User: What chemical problem does a minibinder face at this site on a bacterial acetyltransferase of the GNAT family?

The target sequence is: MLGEATRKMGCLVRPAMEHLDVYCAALSMGWSPDNLRPDAAQEELAEITKCPRTFLSRLEDLQGQGPPVILPDGSSVPRLPSLKRWIWANGFCGSIALRWQSDTDDLPPTCLGHVGYAVVPWRRREGLANAALKEMLPIAREVGLQRVDLAVDPDNTASIGVIKAAGGRYVKTFITPEQIGGHTDALYRIDL

The starting binder is: MTLEEVKEEMRRKYGEKYTLKFVEDGNYLDVMVSEPEKPYNPEIVIQYKLEDGEWKFLAEAKKR

Predicted complex (target, then binder):
């Protein structure tokens, strides 16, 4: 049921071949789509080089059938149902991803939140993350979520501001699993 | 610099060895400098930003 809510009406685009040159330039400029893994940028460049269409086809995986997810410690976990959108506002701004489990708002311990986003360094502080997060919320509702959890570094005041502006509230501070680095994160929650 | 001046400079500097792609994206211009068989995995990206009608150097990234 991804009809109306997933149709683009703002800054989110579905990744496509026409976006790849700009996306690859961003990956080559030191930006990573995975806030926890700088190496993800080079991994994605390799995947795109091997087959661009296969890479793009994996960015919307509503059934969680893609290859396992590699965690920062090198271990792997099963892929969850997920989708990715690219943030586009007078140029490329970054990526935002949604992941979930069927029929529940809960997530496995190795998945810290339903939504993650990464804005390219040269587009930060332009309000783009806020717009992207707000546009993802209807999509999250359409996949069946009643809430969206986001994990964030407690010192990342910019991201916390984005989350609060989208209706997020603090839930707890916690230590992430060792597979993800064992660091301190804050959990925020947006009720849908 | 004008867009043509950027193109001329980049072709002079890299054009004998590399394939160049000039990607305009809003107010940004990415010059992707790649080996011919690797168009999506550039060796160098030079980024310019359009300010006051001119393309101004913003950043450069090289592999490694």

Advisor: It has to cover a surface that mixes charge with hydrophobic groups. The binder's strands lie against a target helix bearing Asp21, Val22, Ala25 and Met29, with loop residues such as Phe92 and Trp122 nearby. Covering nonpolar atoms releases water, but polar groups that lose their water need new partners. All structures and outcomes here are model predictions, untested by experiment.

User: Is binding better after K21L, or not?

Advisor: Not. It is predicted to be far worse, so the starting design remains the running best. Lys21, on the binder's first strand, lies against target Asp21 and forms a salt bridge with it. Leucine has no charge to offer the carboxylate, and the variant has no reliable pose, which suggests that this ion pair helps locate the binder.

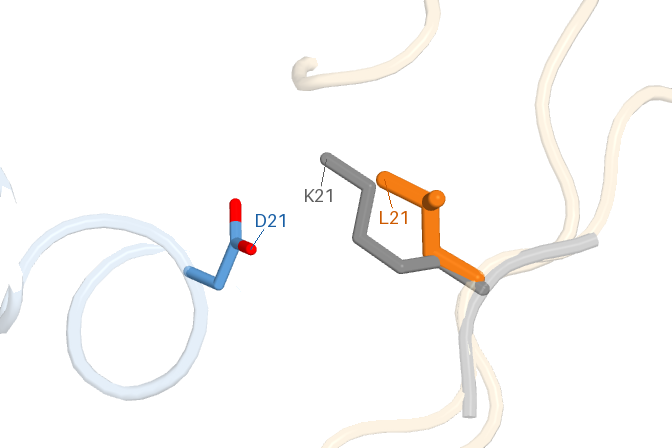
K21L is laid onto the earlier design's pose beside target Asp21, with the old side chain gray, the new one orange and the target blue. In every panel, a dashed line is a polar contact in that particular model; a bond that most other predictions lack is treated as absent in the text.

User: How does binding shift, if at all, with the Y28N variant?

Advisor: It shifts downward in the prediction. Tyr28, on the binder's second strand, hydrogen-bonds to the backbone of target Trp122 and rests against Trp122 and Arg123. Asparagine only grazes Trp122, and binder Asp25 also loses its packing on target Phe92. The small amide probably lacks both the reach and the broad face of tyrosine, which stays.

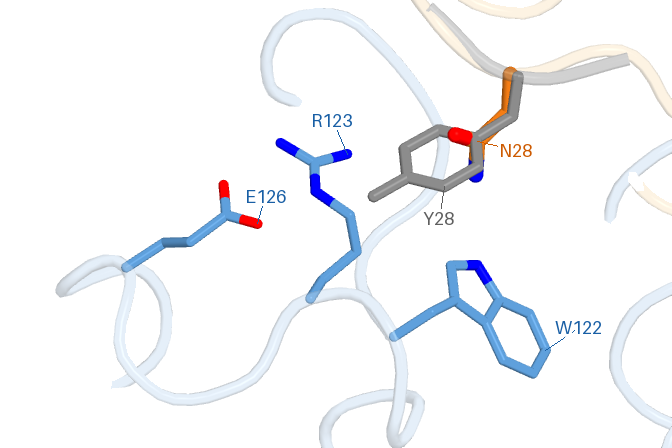
Y28N is shown with target Trp122, Arg123 and Glu126.

User: Imagine a version that differs from the running best only by Q47F. How would its affinity compare?

Advisor: Its predicted affinity is much lower. Gln47, on the binder's third strand, fits against target Met29 and Trp122. Those neighbours might seem to invite an aromatic ring, yet no dependable pose emerges with phenylalanine. The ring may be too wide and rigid for the space, and glutamine is kept.

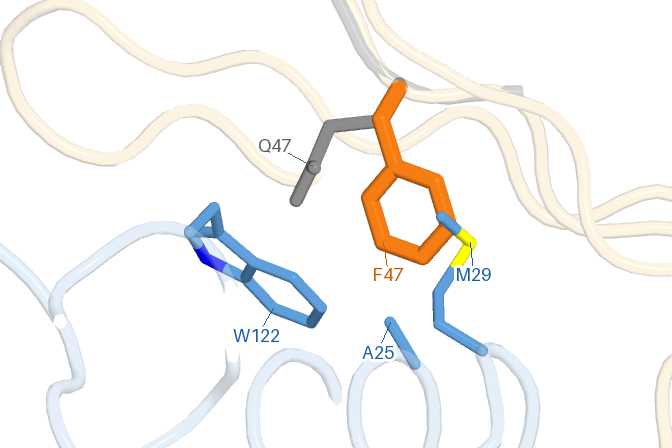
Q47F is overlaid on the earlier pose near target Ala25, Met29 and Trp122.

User: Does N41Y favour or disfavour binding?

Advisor: It strongly disfavours binding in the model, and is dropped. Asn41 sits in a binder loop and only brushes target Leu45 and Thr49. With tyrosine the complex cannot be placed with confidence. Such faint contacts do not explain so large a loss, though the ring might crowd the target or alter the loop.

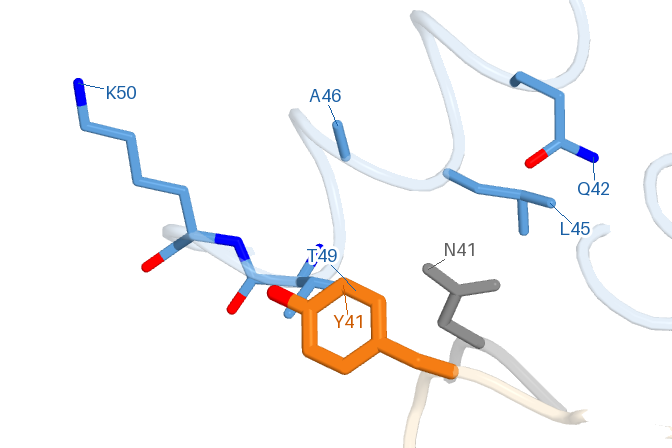
N41Y is placed on the earlier pose near target Gln42, Leu45, Ala46, Thr49 and Lys50.

User: True or false: compared with the running best, P42N changes binding very little.

Advisor: False; predicted binding deteriorates. Pro42, in the same binder loop, rests on target Ser28. Asparagine makes a hydrogen bond to that serine instead, but binder Val23 loses contact with target Asp21. An exposed hydrogen bond may gain little over bonding to water, while proline's ring may help the loop hold its shape. Proline stays.

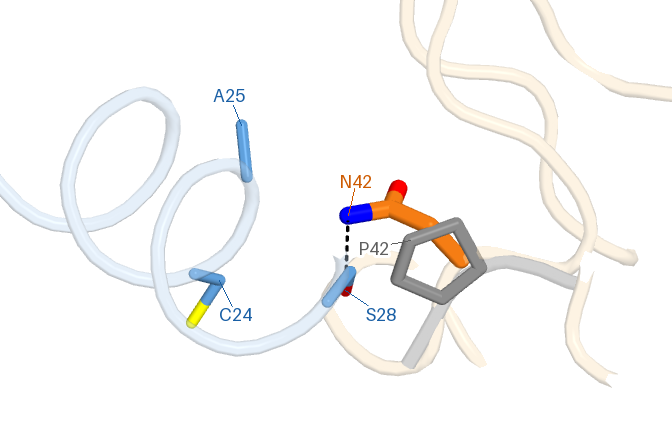
P42N is shown with target Cys24, Ala25 and Ser28.

User: Is binding better after I44V, or not?

Advisor: Better, yes, by prediction, and this variant becomes the running best. Position 44 is on the binder's third strand, and neither isoleucine nor valine keeps steady contact with the target. The only contact change is that binder Asp25 stops packing on target Phe92, so the contacts do not account for the gain. Removing a methyl group may let the binder's own structure settle differently.

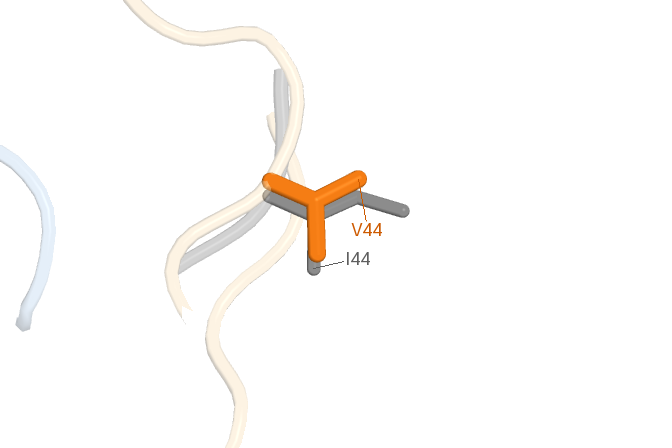
I44V is shown with no target residue close enough to draw.

User: Can you tell me how binding shifts, if at all, with K21Y?

Advisor: It shifts sharply downward in the model. Tyrosine's hydroxyl could in principle donate a hydrogen bond to target Asp21, but the salt bridge from binder Lys21 is gone and no credible pose is found. As with leucine, the missing positive charge is the likely cause, so lysine is retained.

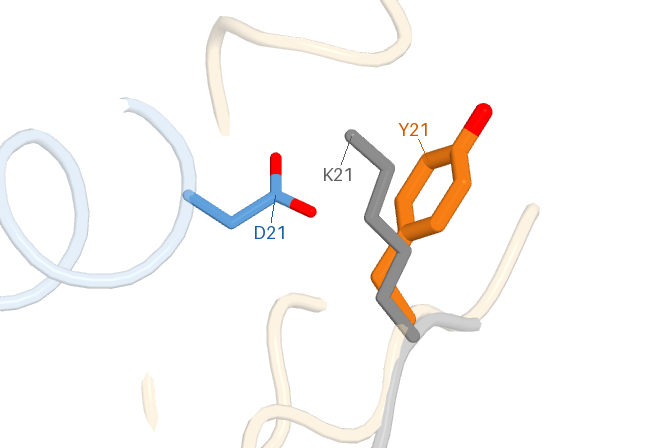
K21Y is superposed on the earlier pose next to target Asp21.

User: Suppose the running best changes only by V23L. How would its affinity compare?

Advisor: Its predicted affinity is higher. Val23, on the binder's first strand, touches only target Asp21. Leucine keeps that contact and extends to target Val22, probably burying more nonpolar surface against the helix. The running best now carries I44V+V23L.

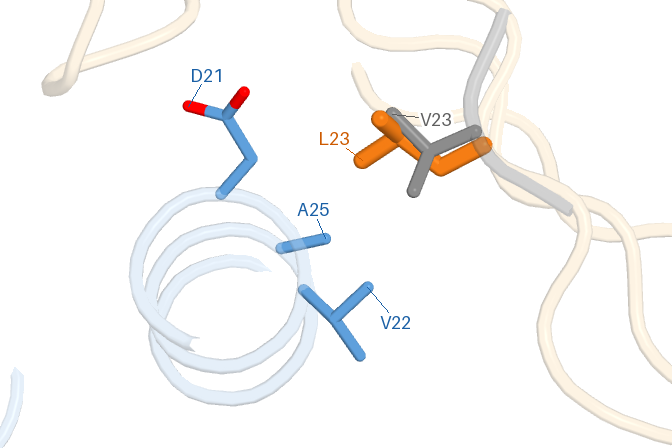
V23L is shown with target Asp21, Val22 and Ala25.

User: Comment on whether D25N favours or disfavours binding.

Advisor: It is predicted to disfavour binding heavily. In the running best, Asp25 on the binder's first strand lies against target Val22, Trp88 and Gly91, and hydrogen-bonds to Trp88 and the backbone of Phe92. Asparagine keeps only the packing on Val22 and Gly91. The two side chains are nearly the same size, so the site probably needs the carboxylate, whose charged oxygens both accept hydrogen bonds. Aspartate remains.

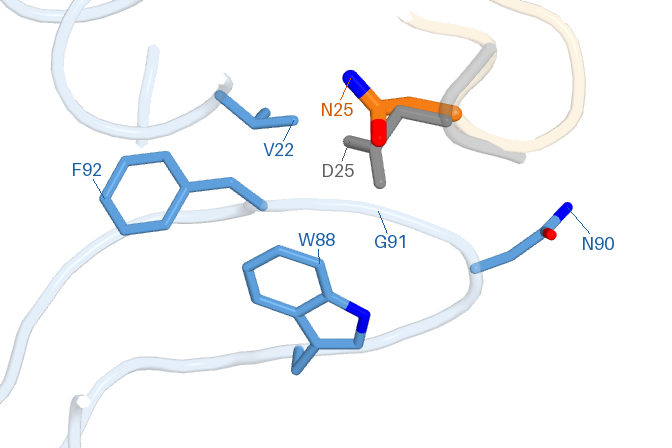
D25N is shown with target Val22, Trp88, Asn90, Gly91 and Phe92.

User: True or false: A61L leaves binding much as it is in the running best.

Advisor: False; computed binding deteriorates greatly. Ala61, on the binder's fourth strand, sits against target Met29. Leucine would suit methionine chemically, but the model cannot settle on a bound arrangement. The likely reading is that a methyl group already fills the gap, so alanine is kept.

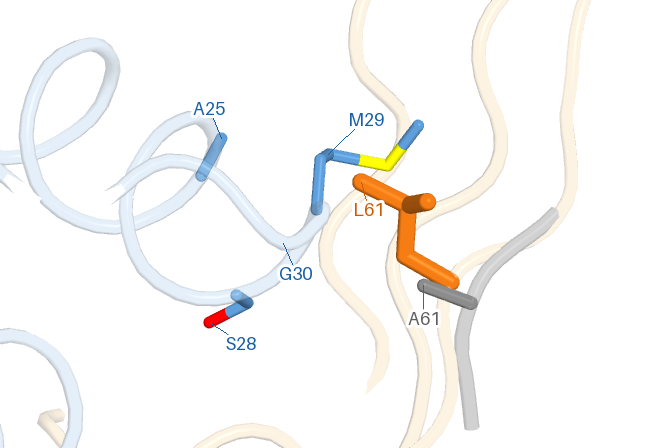
A61L is laid onto the earlier pose near target Ala25, Ser28, Met29 and Gly30.

User: Does K21D make binding better, or not?

Advisor: Not. The prediction is far worse, and binder Lys21 stays. This replacement removes the salt bridge and would set a negative charge opposite target Asp21, and no trustworthy pose results. Aliphatic, aromatic and acidic replacements all fare badly here, which points to the lost cation as the shared cause.

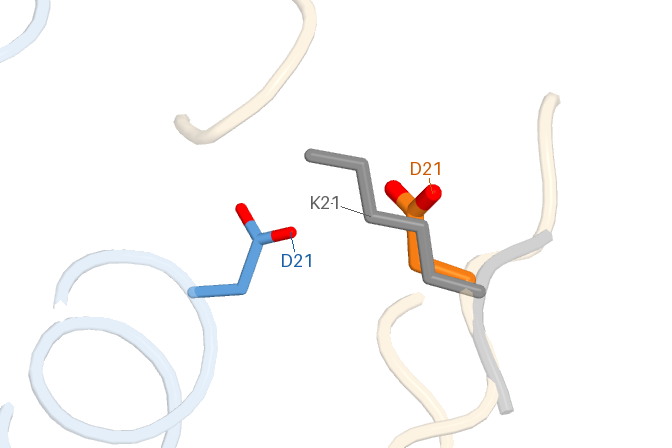
K21D is overlaid on the earlier pose beside target Asp21.

User: Which way does binding shift, if at all, with L23I?

Advisor: It is expected to shift downward. Binder Leu23 touches target Asp21 and Val22, whereas isoleucine, like the original valine, reaches only Asp21. Leucine and isoleucine have the same atoms, but isoleucine branches nearer the backbone. Shape therefore seems to matter more than hydrophobicity alone, and leucine is carried on.

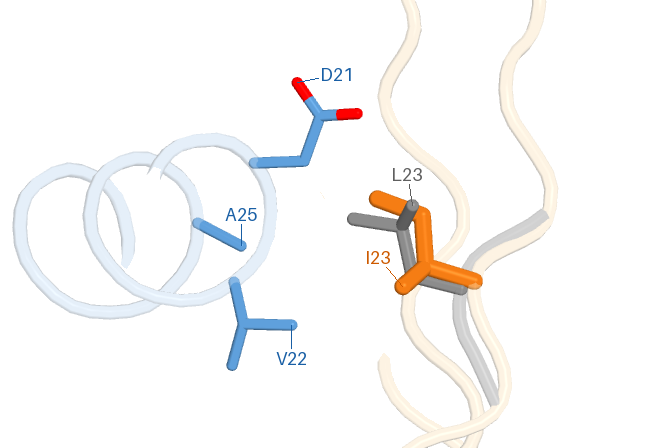
L23I is shown with target Asp21, Val22 and Ala25.

User: Imagine the running best with N27M as its only difference. How would affinity compare?

Advisor: Predicted affinity is lower, so asparagine stays. Asn27 lies in a binder loop and just skims target Asn90, and methionine does no more. The contacts leave the loss unexplained. Asparagine often suits tight turns, so the cost may lie within the binder.

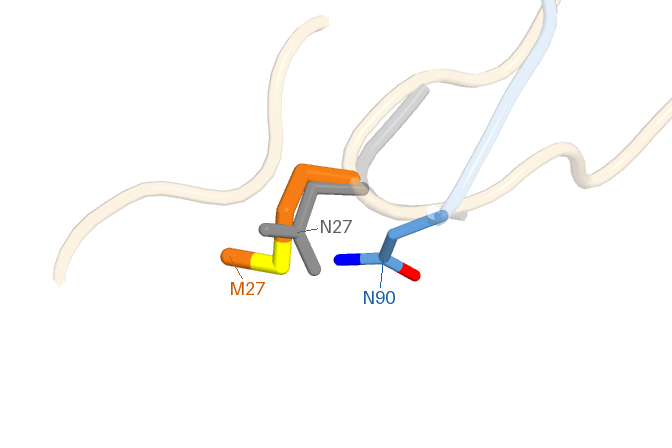
N27M is shown with target Asn90.

User: Would D30F favour or disfavour binding?

Advisor: It favours binding in the prediction. Asp30, on the binder's second strand, touches only target Ala25. Phenylalanine keeps that contact and adds Met29 and Trp122, so a ring probably suits this nonpolar patch better than a charge that prefers water. Elsewhere, binder Val45 gains contact with target Ser28, and binder Asp25 regains its packing on target Phe92 while losing the hydrogen bond to Trp88. The running best becomes I44V+V23L+D30F.

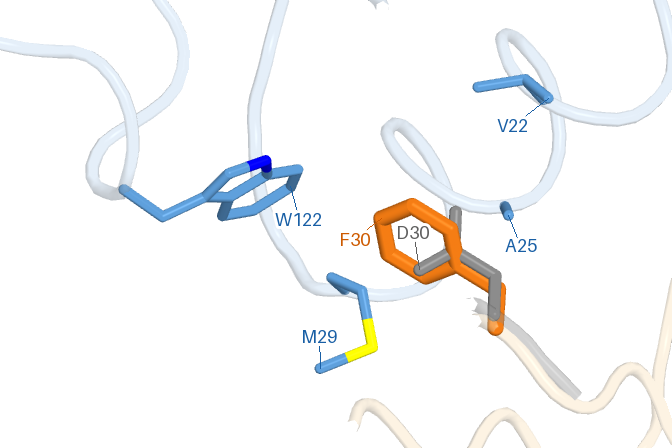
D30F is shown with target Val22, Ala25, Met29 and Trp122.

User: True or false: compared with the running best, Q47M changes binding very little.

Advisor: True, as modelled, and the running best keeps binder Gln47. Methionine lies against target Met29 and Trp122 just as glutamine does. Both side chains are slender and flexible, unlike phenylalanine, so this position seems more sensitive to shape than to polarity.

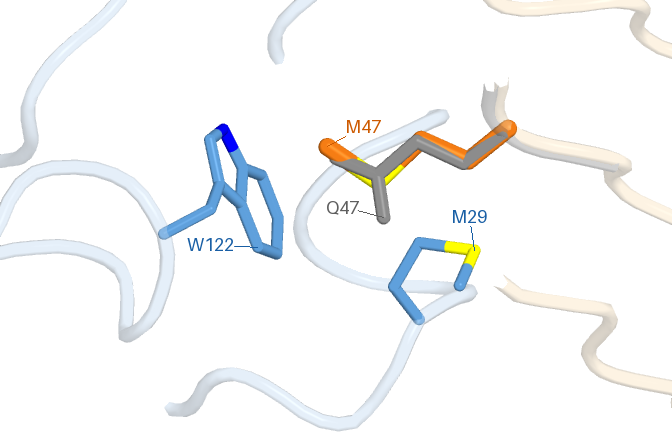
Q47M is shown with target Met29 and Trp122.

User: Is binding better after L23Y, or not?

Advisor: Not. It is predicted to be worse, and binder Leu23 is kept. Tyrosine still touches target Asp21 and Val22 and adds a hydrogen bond to Asp21, but binder Lys21 loses both its packing and its salt bridge with that aspartate. The larger side chain appears to displace the lysine, trading a charged partner for a neutral one.

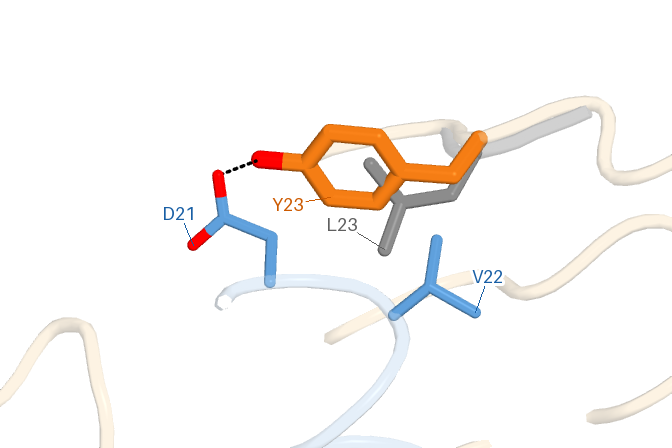
L23Y is shown with target Asp21 and Val22.

User: Which design comes out best overall?

Advisor: The design carrying V23L+D30F+I44V, which has a confidently modelled interface and is predicted to bind far better than the start.

Its sequence is: MTLEEVKEEMRRKYGEKYTLKFLEDGNYLFVMVSEPEKPYNPEVVIQYKLEDGEWKFLAEAKKR

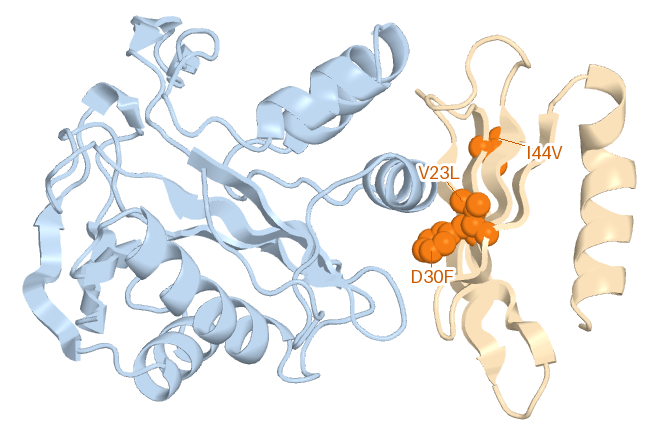
The whole final complex is shown with the target pale blue, the binder pale orange and the side chains that differ from the start as orange spheres.

User: What does this target want from a binder?

Advisor: The predictions favour precise polar anchors around well-fitted nonpolar packing. The anchors are binder Lys21, with its positive charge on target Asp21; binder Asp25, with its carboxylate at the backbone of target Phe92; and binder Tyr28, whose ring and hydroxyl meet target Trp122.

Between them, the model prefers leucine at binder position 23 to reach target Val22, and phenylalanine at 30 to cover target Ala25, Met29 and Trp122. Beside target Met29, it favours a slender glutamine or methionine at binder position 47 and a small alanine at 61. Binder Met32, Tyr40 and Val45 add packing, though no variant probes them, and Val44 helps for reasons the contacts do not reveal.

The predictions argue against removing either anchoring charge, shrinking binder Tyr28, or adding bulk such as phenylalanine at 47 or leucine at 61. They also favour keeping the binder's loop residues Asn27, Asn41 and Pro42, and avoiding a new hydrogen bond that costs an existing salt bridge.